# Designing a minibinder against a Hyphomicrobiales dehydratase

Target dehydratase: MMGLFLEEFTPGQVFPLGSYTFTAENIRAYSTAFAPVGFHMNADQAEKGLFGKTAAAGFHTCSGWMSCFVASNSKARAQRADKGEALPEIGPSPGIAKVRWPRPVHAGEAISYHTRVVAARLLNSRPGWGMVTFLNEGHNPKGDVVMSFEGKVLVQARSP

Starting binder, 63 residues: MKKDEKQLLKFMASMMTQMLKELKKDGSVSDKTIKKMADHFKEMMKEFADDFGLDDFEFEMEF

Co-folded model of the target and the binder:
């Protein structure tokens, strides 16, 4: 995660991931590819809002998060490697919780994504490893949360 | 850096798998929708691998 060892994470720390602009074109392309079947408001389909504006599917906002996360983490890890710094091993995610889409995303909106450290702790049962809990959020230009979920990552510590 | 990039993508695949499991457990998303989402996430993973020049990248999304 960001090329940081467990000890480098501090609760409350925020990592900006970048932004993704939801256009009428990419919203329609996403909806066409997914031929959606119903689920929670905005989960798997685009819809017209009260004033005829196209809203992005909730899962499209997660795809925006994936793109920003991979790009920002790849960049951060490359920068550490270019300085000759060691990179920590990371394990698979042990879980995700609290997936929510509190507000719609409309065509023309750029969504800013970030990850906030909720907790970071050493694992007593796995020497040299810890768990970091992240709150992932996407914000519209007004600052409203449009997507959120809590994720966990297993990260190597510097000290066993 | 190919080893490091593979590890990042394997982590991402595991995270998306956990998201699909959580939504499936919820019961409000059909198995058909879950399958379509998994197929899209797999396509995104392949695009990331191509961007990193990973010729033999393999991953699992089982749920």
């Amino acid at each position: 995660m960001m090329g940081l060892f467990l000890e480098e994470f501090t609760p409350g720390q925020v990592f900006p991931l970048g932004s993704y602009t939801f256009t009428a074109e990419n919203i329609r392309a996403y909806s066409t590819a997914f031929a959606p079947v119903g689920f929670h408001m905005n989960a798997d389909q685009a819809e017209k809002g009260l004033f005829g504006k196209t809203a992005a599917a909730g899962f499209h906002t997660c795809s925006g998060w994936m793109s920003c996360f991979v790009a920002s983490n790849s960049k951060a890890r490359a920068q550490r490697a270019d300085k000759g710094e060691a990179l920590p091993e990371i394990g698979p995610s042990p879980g995700i919780a609290k997936v929510r889409w509190p507000r719609p995303v409309h065509a023309g909106e750029a969504i800013s994504y970030h990850t906030r450290v909720v907790a970071a702790r050493l694992l007593n049962s796995r020497p040299g490893w810890g768990m970091v809990t992240f709150l992932n959020e996407g914000h519209n230009p007004k600052g409203d949360v449009v997507m959120s979920f809590e994720g966990k990552v297993l990260v190597q510590a510097r000290s066993p | 850096m190919k080893k490091d990039e593979k590890q990042l993508l394997k982590f991402m695949a595991s995270m998306m798998t956990q998201m699909l499991k959580e939504l499936k457990k919820d019961g409000s998303v059909s198995d058909k929708t879950i399958k379509k989402m998994a197929d899209h996430f797999k396509e995104m993973m392949k695009e990331f691998a191509d961007d990193f020049g990973l010729d033999d990248f393999e991953f699992e999304m089982e749920f």

The site is largely nonpolar. The binder's first helix runs along target W65, M66, F69 and V70 and the target loop from E89 to I96, while its second lies against target Y30, F34, F59 and S63.

All structures and binding outcomes here are computed; none comes from a measurement. Each design applies a set of binder replacements to the incumbent, the best sequence so far, and is compared with it.

## Design 1: M1V, M12F, K36W

What follows from valine at the N-terminus and an aromatic ring in each helix?

Result: The modelled interface deteriorates sharply. Binder F12 meets the same target residues as the methionine did (W65, M66, F69, V70), and W36 gains packing against target A35 and F39. Binder V1 gives up only a faint contact, though binder L9 and L23 also lose some packing. These shifts do not explain so large a drop.

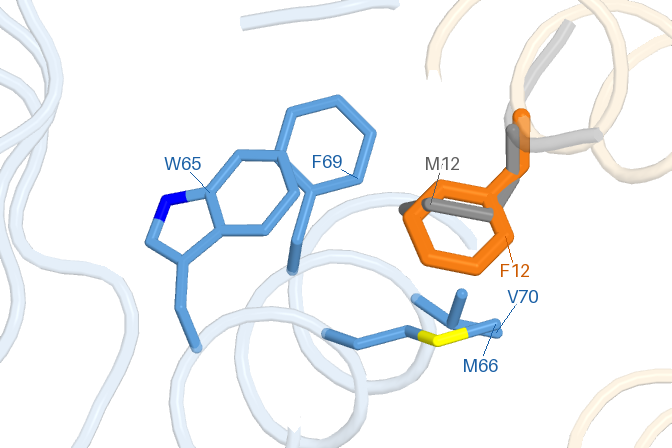
M12F with target W65, M66, F69 and V70, showing the old side chain in gray, the new in orange and target residues in blue. Here and below, any dashes link polar atoms that lie close in one sampled model; the text goes by what most predictions agree on, which may be fewer bonds.

## Design 2: M12I, M19Y, S30F

How does the first helix fare with isoleucine and tyrosine for two methionines, plus phenylalanine in the following loop?

Result: The set is computed to be strongly unfavorable. Binder I12 keeps target F69 and V70 but loses W65 and M66. Binder Y19 trades target F149 for V99 and W101, and binder F30 finds target H40. Flexible methionines may fit this surface better than branched or rigid side chains.

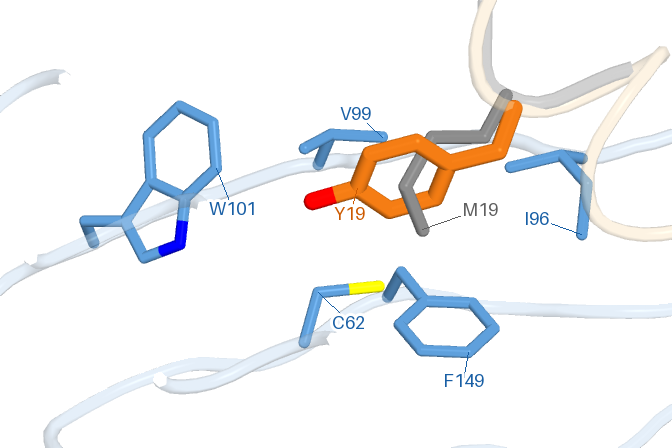
M19Y with target C62, I96, V99, W101 and F149.

## Design 3: M37Q, H40A, M44Q

What if the second helix exchanges two methionines for glutamines and a histidine for alanine?

Result: The modelled interface improves, and this becomes the incumbent. Binder Q37 still lies against target F59 and adds a hydrogen bond to target Y30. Binder A40 drops the histidine's bond to target S63, but Q44 bonds to that serine's side chain and backbone and to target S67. Glutamine plausibly supplies methionine's reach while also satisfying nearby hydroxyls.

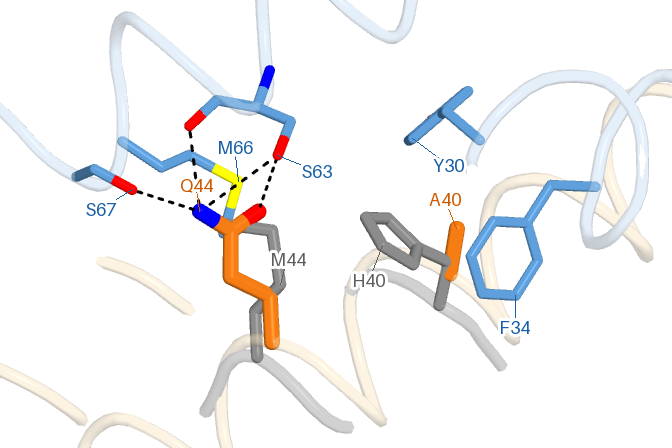
M44Q and H40A with target Y30, F34, S63, M66 and S67.

## Design 4: D4I, L20E, E43L

What happens when two acidic residues turn nonpolar and a leucine turns acidic?

Result: By the model, this design is much less likely to bind. Binder I4 still touches target R77 but cannot form the aspartate's salt bridge. Binder E20 only grazes target F59, where leucine packed. Both changes mismatch polar and nonpolar groups, which may outweigh the packing binder L43 gains on target F34.

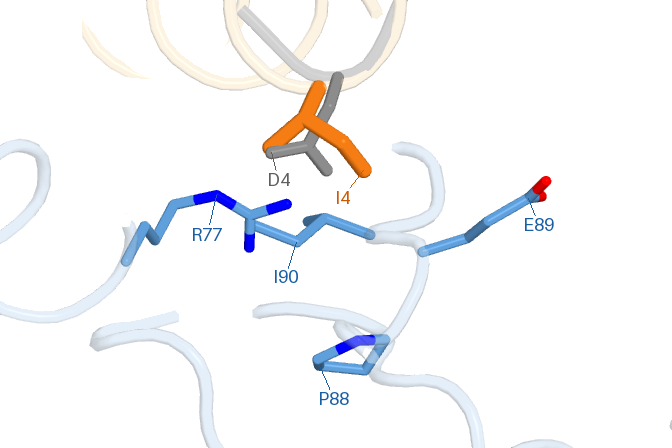
D4I with target R77, P88, E89 and I90, the old binder overlaid on the new pose.

## Design 5: F11Q, M12A, F52L

How does the interface respond to glutamine at 11 and smaller side chains at 12 and 52?

Result: These replacements are expected to hurt badly. Binder Q11 exchanges broad aromatic packing for a hydrogen bond to the backbone of target G91. Binder A12 loses target W65 and V70, and L52 scarcely reaches V70, where phenylalanine packed. With packing thinned at all three positions, no single replacement can be blamed.

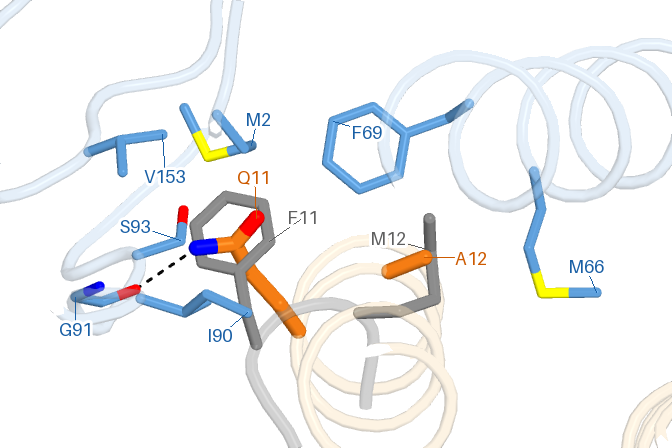
F11Q and M12A with target M66, F69, I90, G91, S93 and V153.

## Design 6: Q7L, L20V, Q37F

What comes of making two glutamines nonpolar and shortening a leucine?

Result: The combination is computed to be unfavorable. Binder L7 and F37 stay against target I90 and F59, respectively, but forfeit hydrogen bonds to the I90 backbone and to target Y30. Binder V20 falls short of F59. The glutamines probably contribute more than bulk.

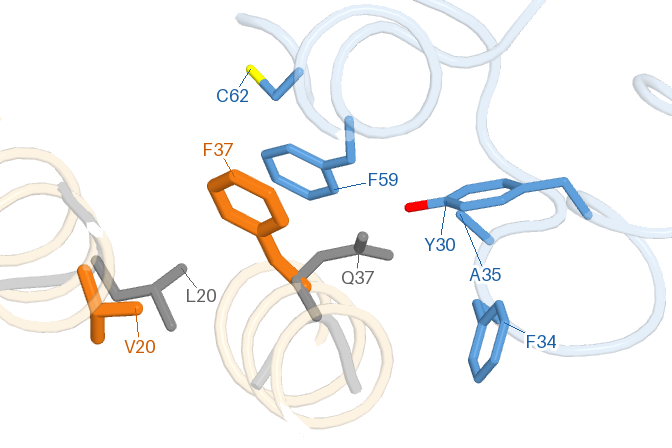
Q37F and L20V with target Y30, F34, A35, F59 and C62.

## Design 7: L8Y, L9A, Q37K

What do tyrosine and alanine do in place of adjacent leucines, together with lysine at 37?

Result: Binding becomes far less likely, by the model, which cannot place the binder with confidence. In the incumbent, binder L8 sits among target V70, N73, S74 and I90, and L9 also covers V70. Crowding by tyrosine, lost leucine packing or a disturbed bond to target Y30 could contribute, but the new contacts are unknown.

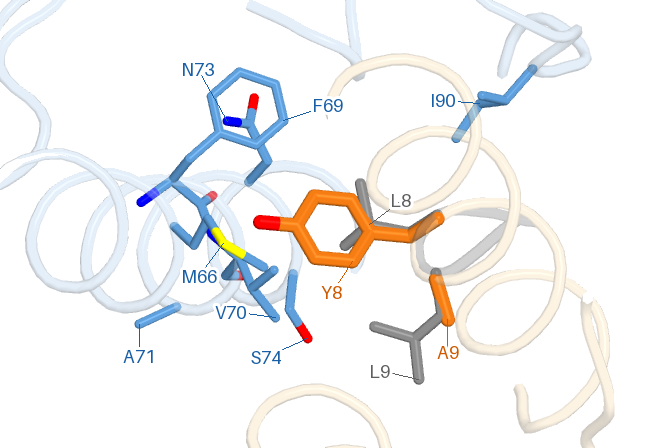
L8Y and L9A overlaid on the earlier design's pose, with target F69, V70, N73, S74 and I90.

## Design 8: Q7K, E22R, F48S

What is the effect of two basic residues in the first helix and a serine in the second?

Result: The modelled interface deteriorates greatly. Binder K7 loses glutamine's bond to the target I90 backbone, while R22 gains one to the target I96 backbone. Binder S48 abandons the phenylalanine's packing on target M66, S67 and V70. Uncovering that patch is a plausible cause.

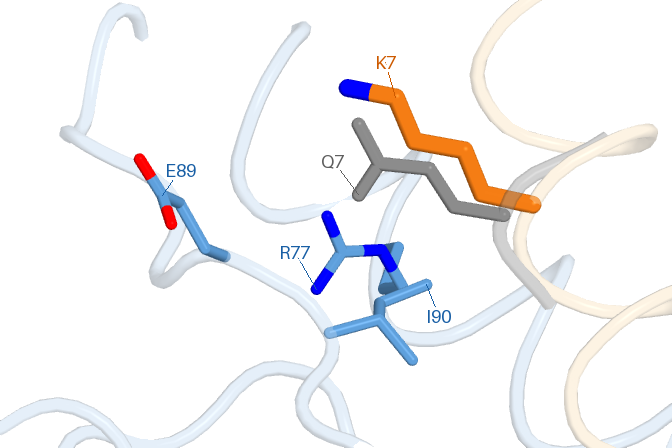
Q7K with target R77, E89 and I90.

## Design 9: Q7V, M12Y, L23F

How does the first helix do with a valine and two more rings?

Result: The model finds this highly unfavorable. Binder F23 extends to target W101, but V7 loses the hydrogen bond to target I90. Binder Y12 keeps target W65 and M66 while losing F69 and V70, and nearby binder M16 loses both W65 and M66. The tyrosine may disturb how the helix sits.

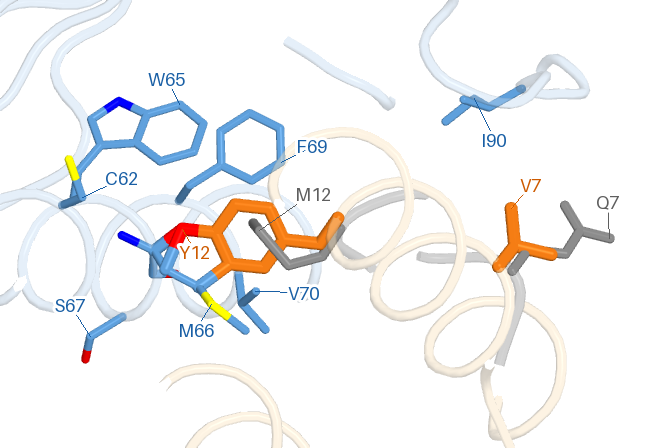
M12Y and Q7V with target W65, M66, F69, V70 and I90.

## Design 10: D4S, E5N, T33M

What if two acids near the N-terminus become neutral polar residues and a threonine becomes methionine?

Result: The replacements are expected to help, and they carry forward in a new incumbent. Binder S4 hydrogen-bonds to target R77 in place of the salt bridge. Binder N5 bonds to target S74, which glutamate only brushed, while M33 makes glancing contacts. Together with D4I, this suggests that R77 suits a polar partner, which need not be charged.

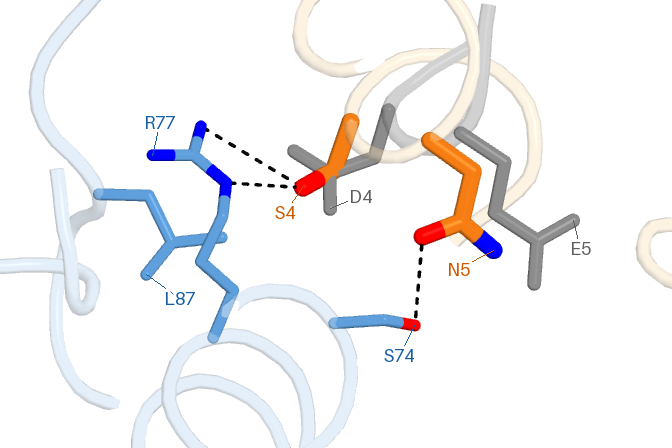
D4S and E5N with target S74, R77 and L87.

## Design 11: L9F, S28R, F41L

What happens when a leucine and a phenylalanine trade identities and the connecting loop gains arginine?

Result: This design is less likely to bind, by the model. Binder F9 touches target V70 just as leucine did, and R28 adds a bond to the target V99 backbone. Binder L41 keeps target M66 but loses F59 and C62, suggesting that the larger ring is needed to span them.

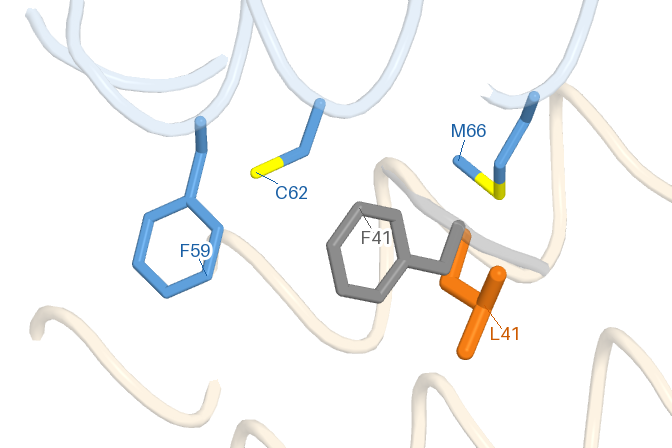
F41L with target F59, C62 and M66.

## Design 12: F11Q, Q18E, F63V

How does glutamine at 11 fare alongside glutamate at 18 and a C-terminal valine?

Result: The set is computed to be favorable and becomes the incumbent. Binder Q11 bonds to the target G91 backbone and retains packing on target I90 and V153, while binder M15 takes up target F69, which the phenylalanine had covered. Binder E18 adds target S93 and P94 to its contacts with G95 and I96. Binder position 63 has no lasting contact either way.

F11Q also appears in design 5, so the loss there may owe more to M12A or F52L, although the two backgrounds differ.

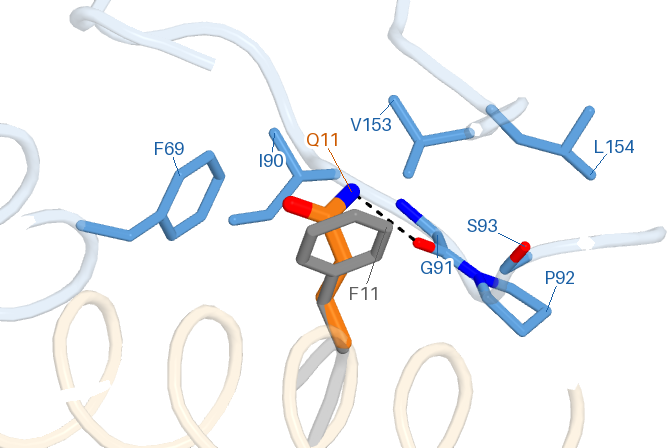
F11Q with target F69, I90, G91, P92, S93 and V153.

## Design 13: M19L, L23V, S28M

What do two conservative nonpolar replacements and a loop methionine change?

Result: The modelled interface is about as good as before, so the incumbent stays. Binder L19 keeps target C62, I96 and F149 and adds F59. Binder V23 preserves packing on target F59 and V99, and M28 reaches target M41. This region seems tolerant of modest changes in aliphatic shape.

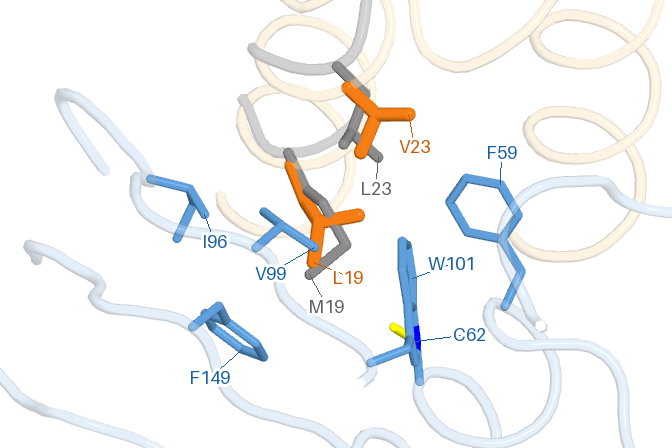
M19L and L23V with target F59, C62, I96, V99, W101 and F149.

## Design 14: Q7R, V29D, F41H

What follows from introducing arginine, aspartate and histidine at three contact positions?

Result: They are expected to hurt severely. Binder R7 turns a hydrogen bond with target E89 into a salt bridge but leaves target I90. Binder D29 loses target F59, and H41 keeps F59 while losing C62 and M66. Polar groups probably suit that nonpolar patch poorly.

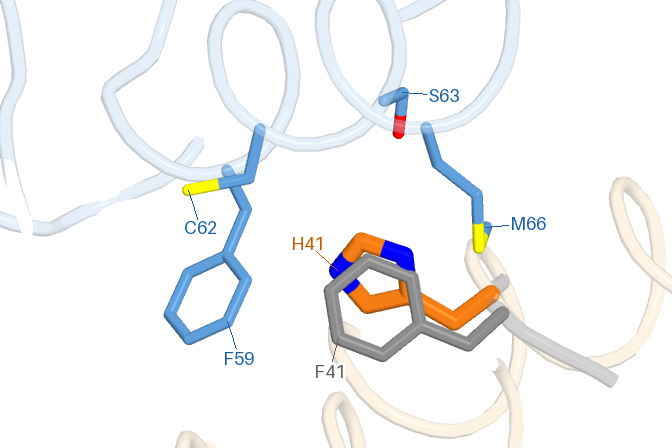
F41H with target F59, C62, S63 and M66.

## Design 15: L20W, K36W, F52L

How does the binder fare with two tryptophans and leucine at 52?

Result: The modelled interface deteriorates. Despite its size, binder W20 does not keep leucine's contact with target F59. Binder W36 lies on target F34 and A35, where lysine met P36. Binder L52 only skims target V70 and S74, and the bond from binder N5 to S74 disappears. The added bulk apparently does not repay these losses.

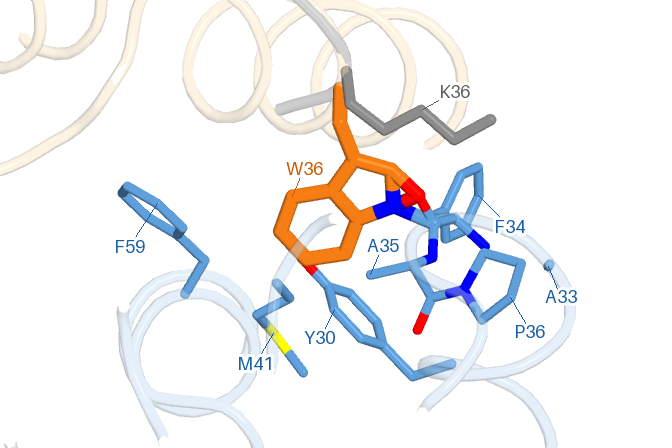
K36W with target Y30, F34, A35, P36 and F59.

## Design 16: Q11D, E18Q, M19Q

What if the first helix takes aspartate at 11 and glutamine at 18 and 19?

Result: The design is computed to be very unfavorable, with no reliable placement on the target and so no new contacts to read. Aspartate is shorter than binder Q11 and normally cannot donate a hydrogen bond, which may matter at the target G91 backbone. Binder Q19 would bring an amide to nonpolar target I96 and F149. E18Q merely restores the starting residue.

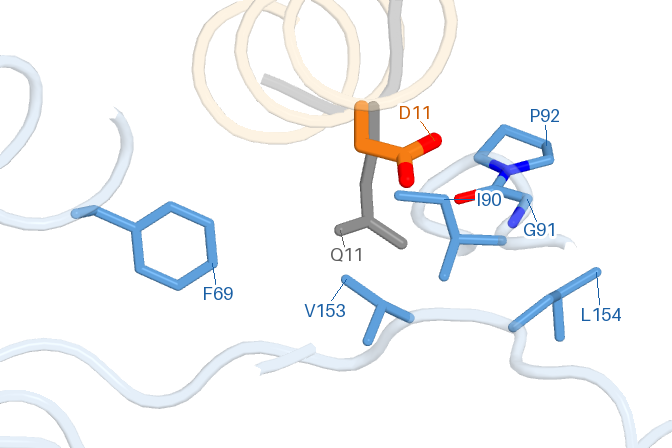
Q11D overlaid on the earlier design's pose, with target F69, I90, G91, P92 and V153.

## The best design and what the target wants

Design 12 is the best overall and carries the replacements from designs 3 and 10 along with its own. Its interface is confidently predicted, and by the model it is far more likely to bind than the starting sequence.

Final binder: MKKSNKQLLKQMASMMTEMLKELKKDGSVSDKMIKKQADAFKEQMKEFADDFGLDDFEFEMEV

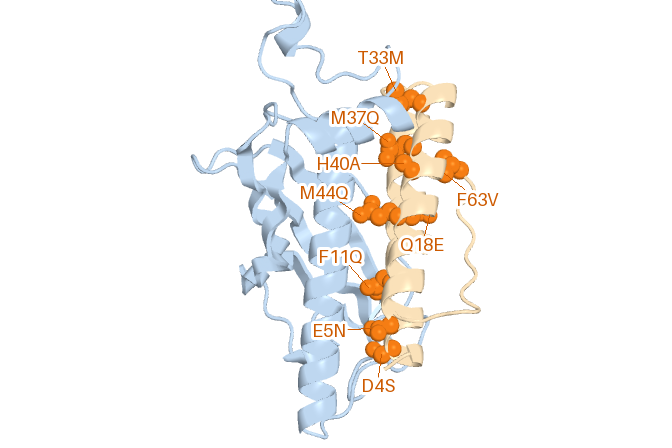
The final complex, with the target in pale blue, the binder in pale orange and side chains that differ from the start as orange spheres.

Because replacements come in sets, preferences at single positions are inferences. The predictions favor a nonpolar core, with binder L8, M12, M15 and M16 along target W65, M66, F69 and V70. They favor aliphatic residues at binder 19, 20, 23 and 29, facing target F59, I96 and V99, and phenylalanines at binder 41, 48 and 52, covering the target helix from F59 to S74.

Around that core they favor neutral hydrogen-bonding side chains. Binder S4 and N5 meet target R77 and S74, Q7 and Q11 meet the target loop from E89 to G91, and Q37 and Q44 meet target Y30, S63 and S67, with a small alanine at binder 40.

The predictions argue against replacing binder M12 or Q7, shrinking the three phenylalanines, or placing charges against target F59. Extra aromatic bulk is also a poor bet, since every design that introduces a phenylalanine, tyrosine or tryptophan is computed to be unfavorable.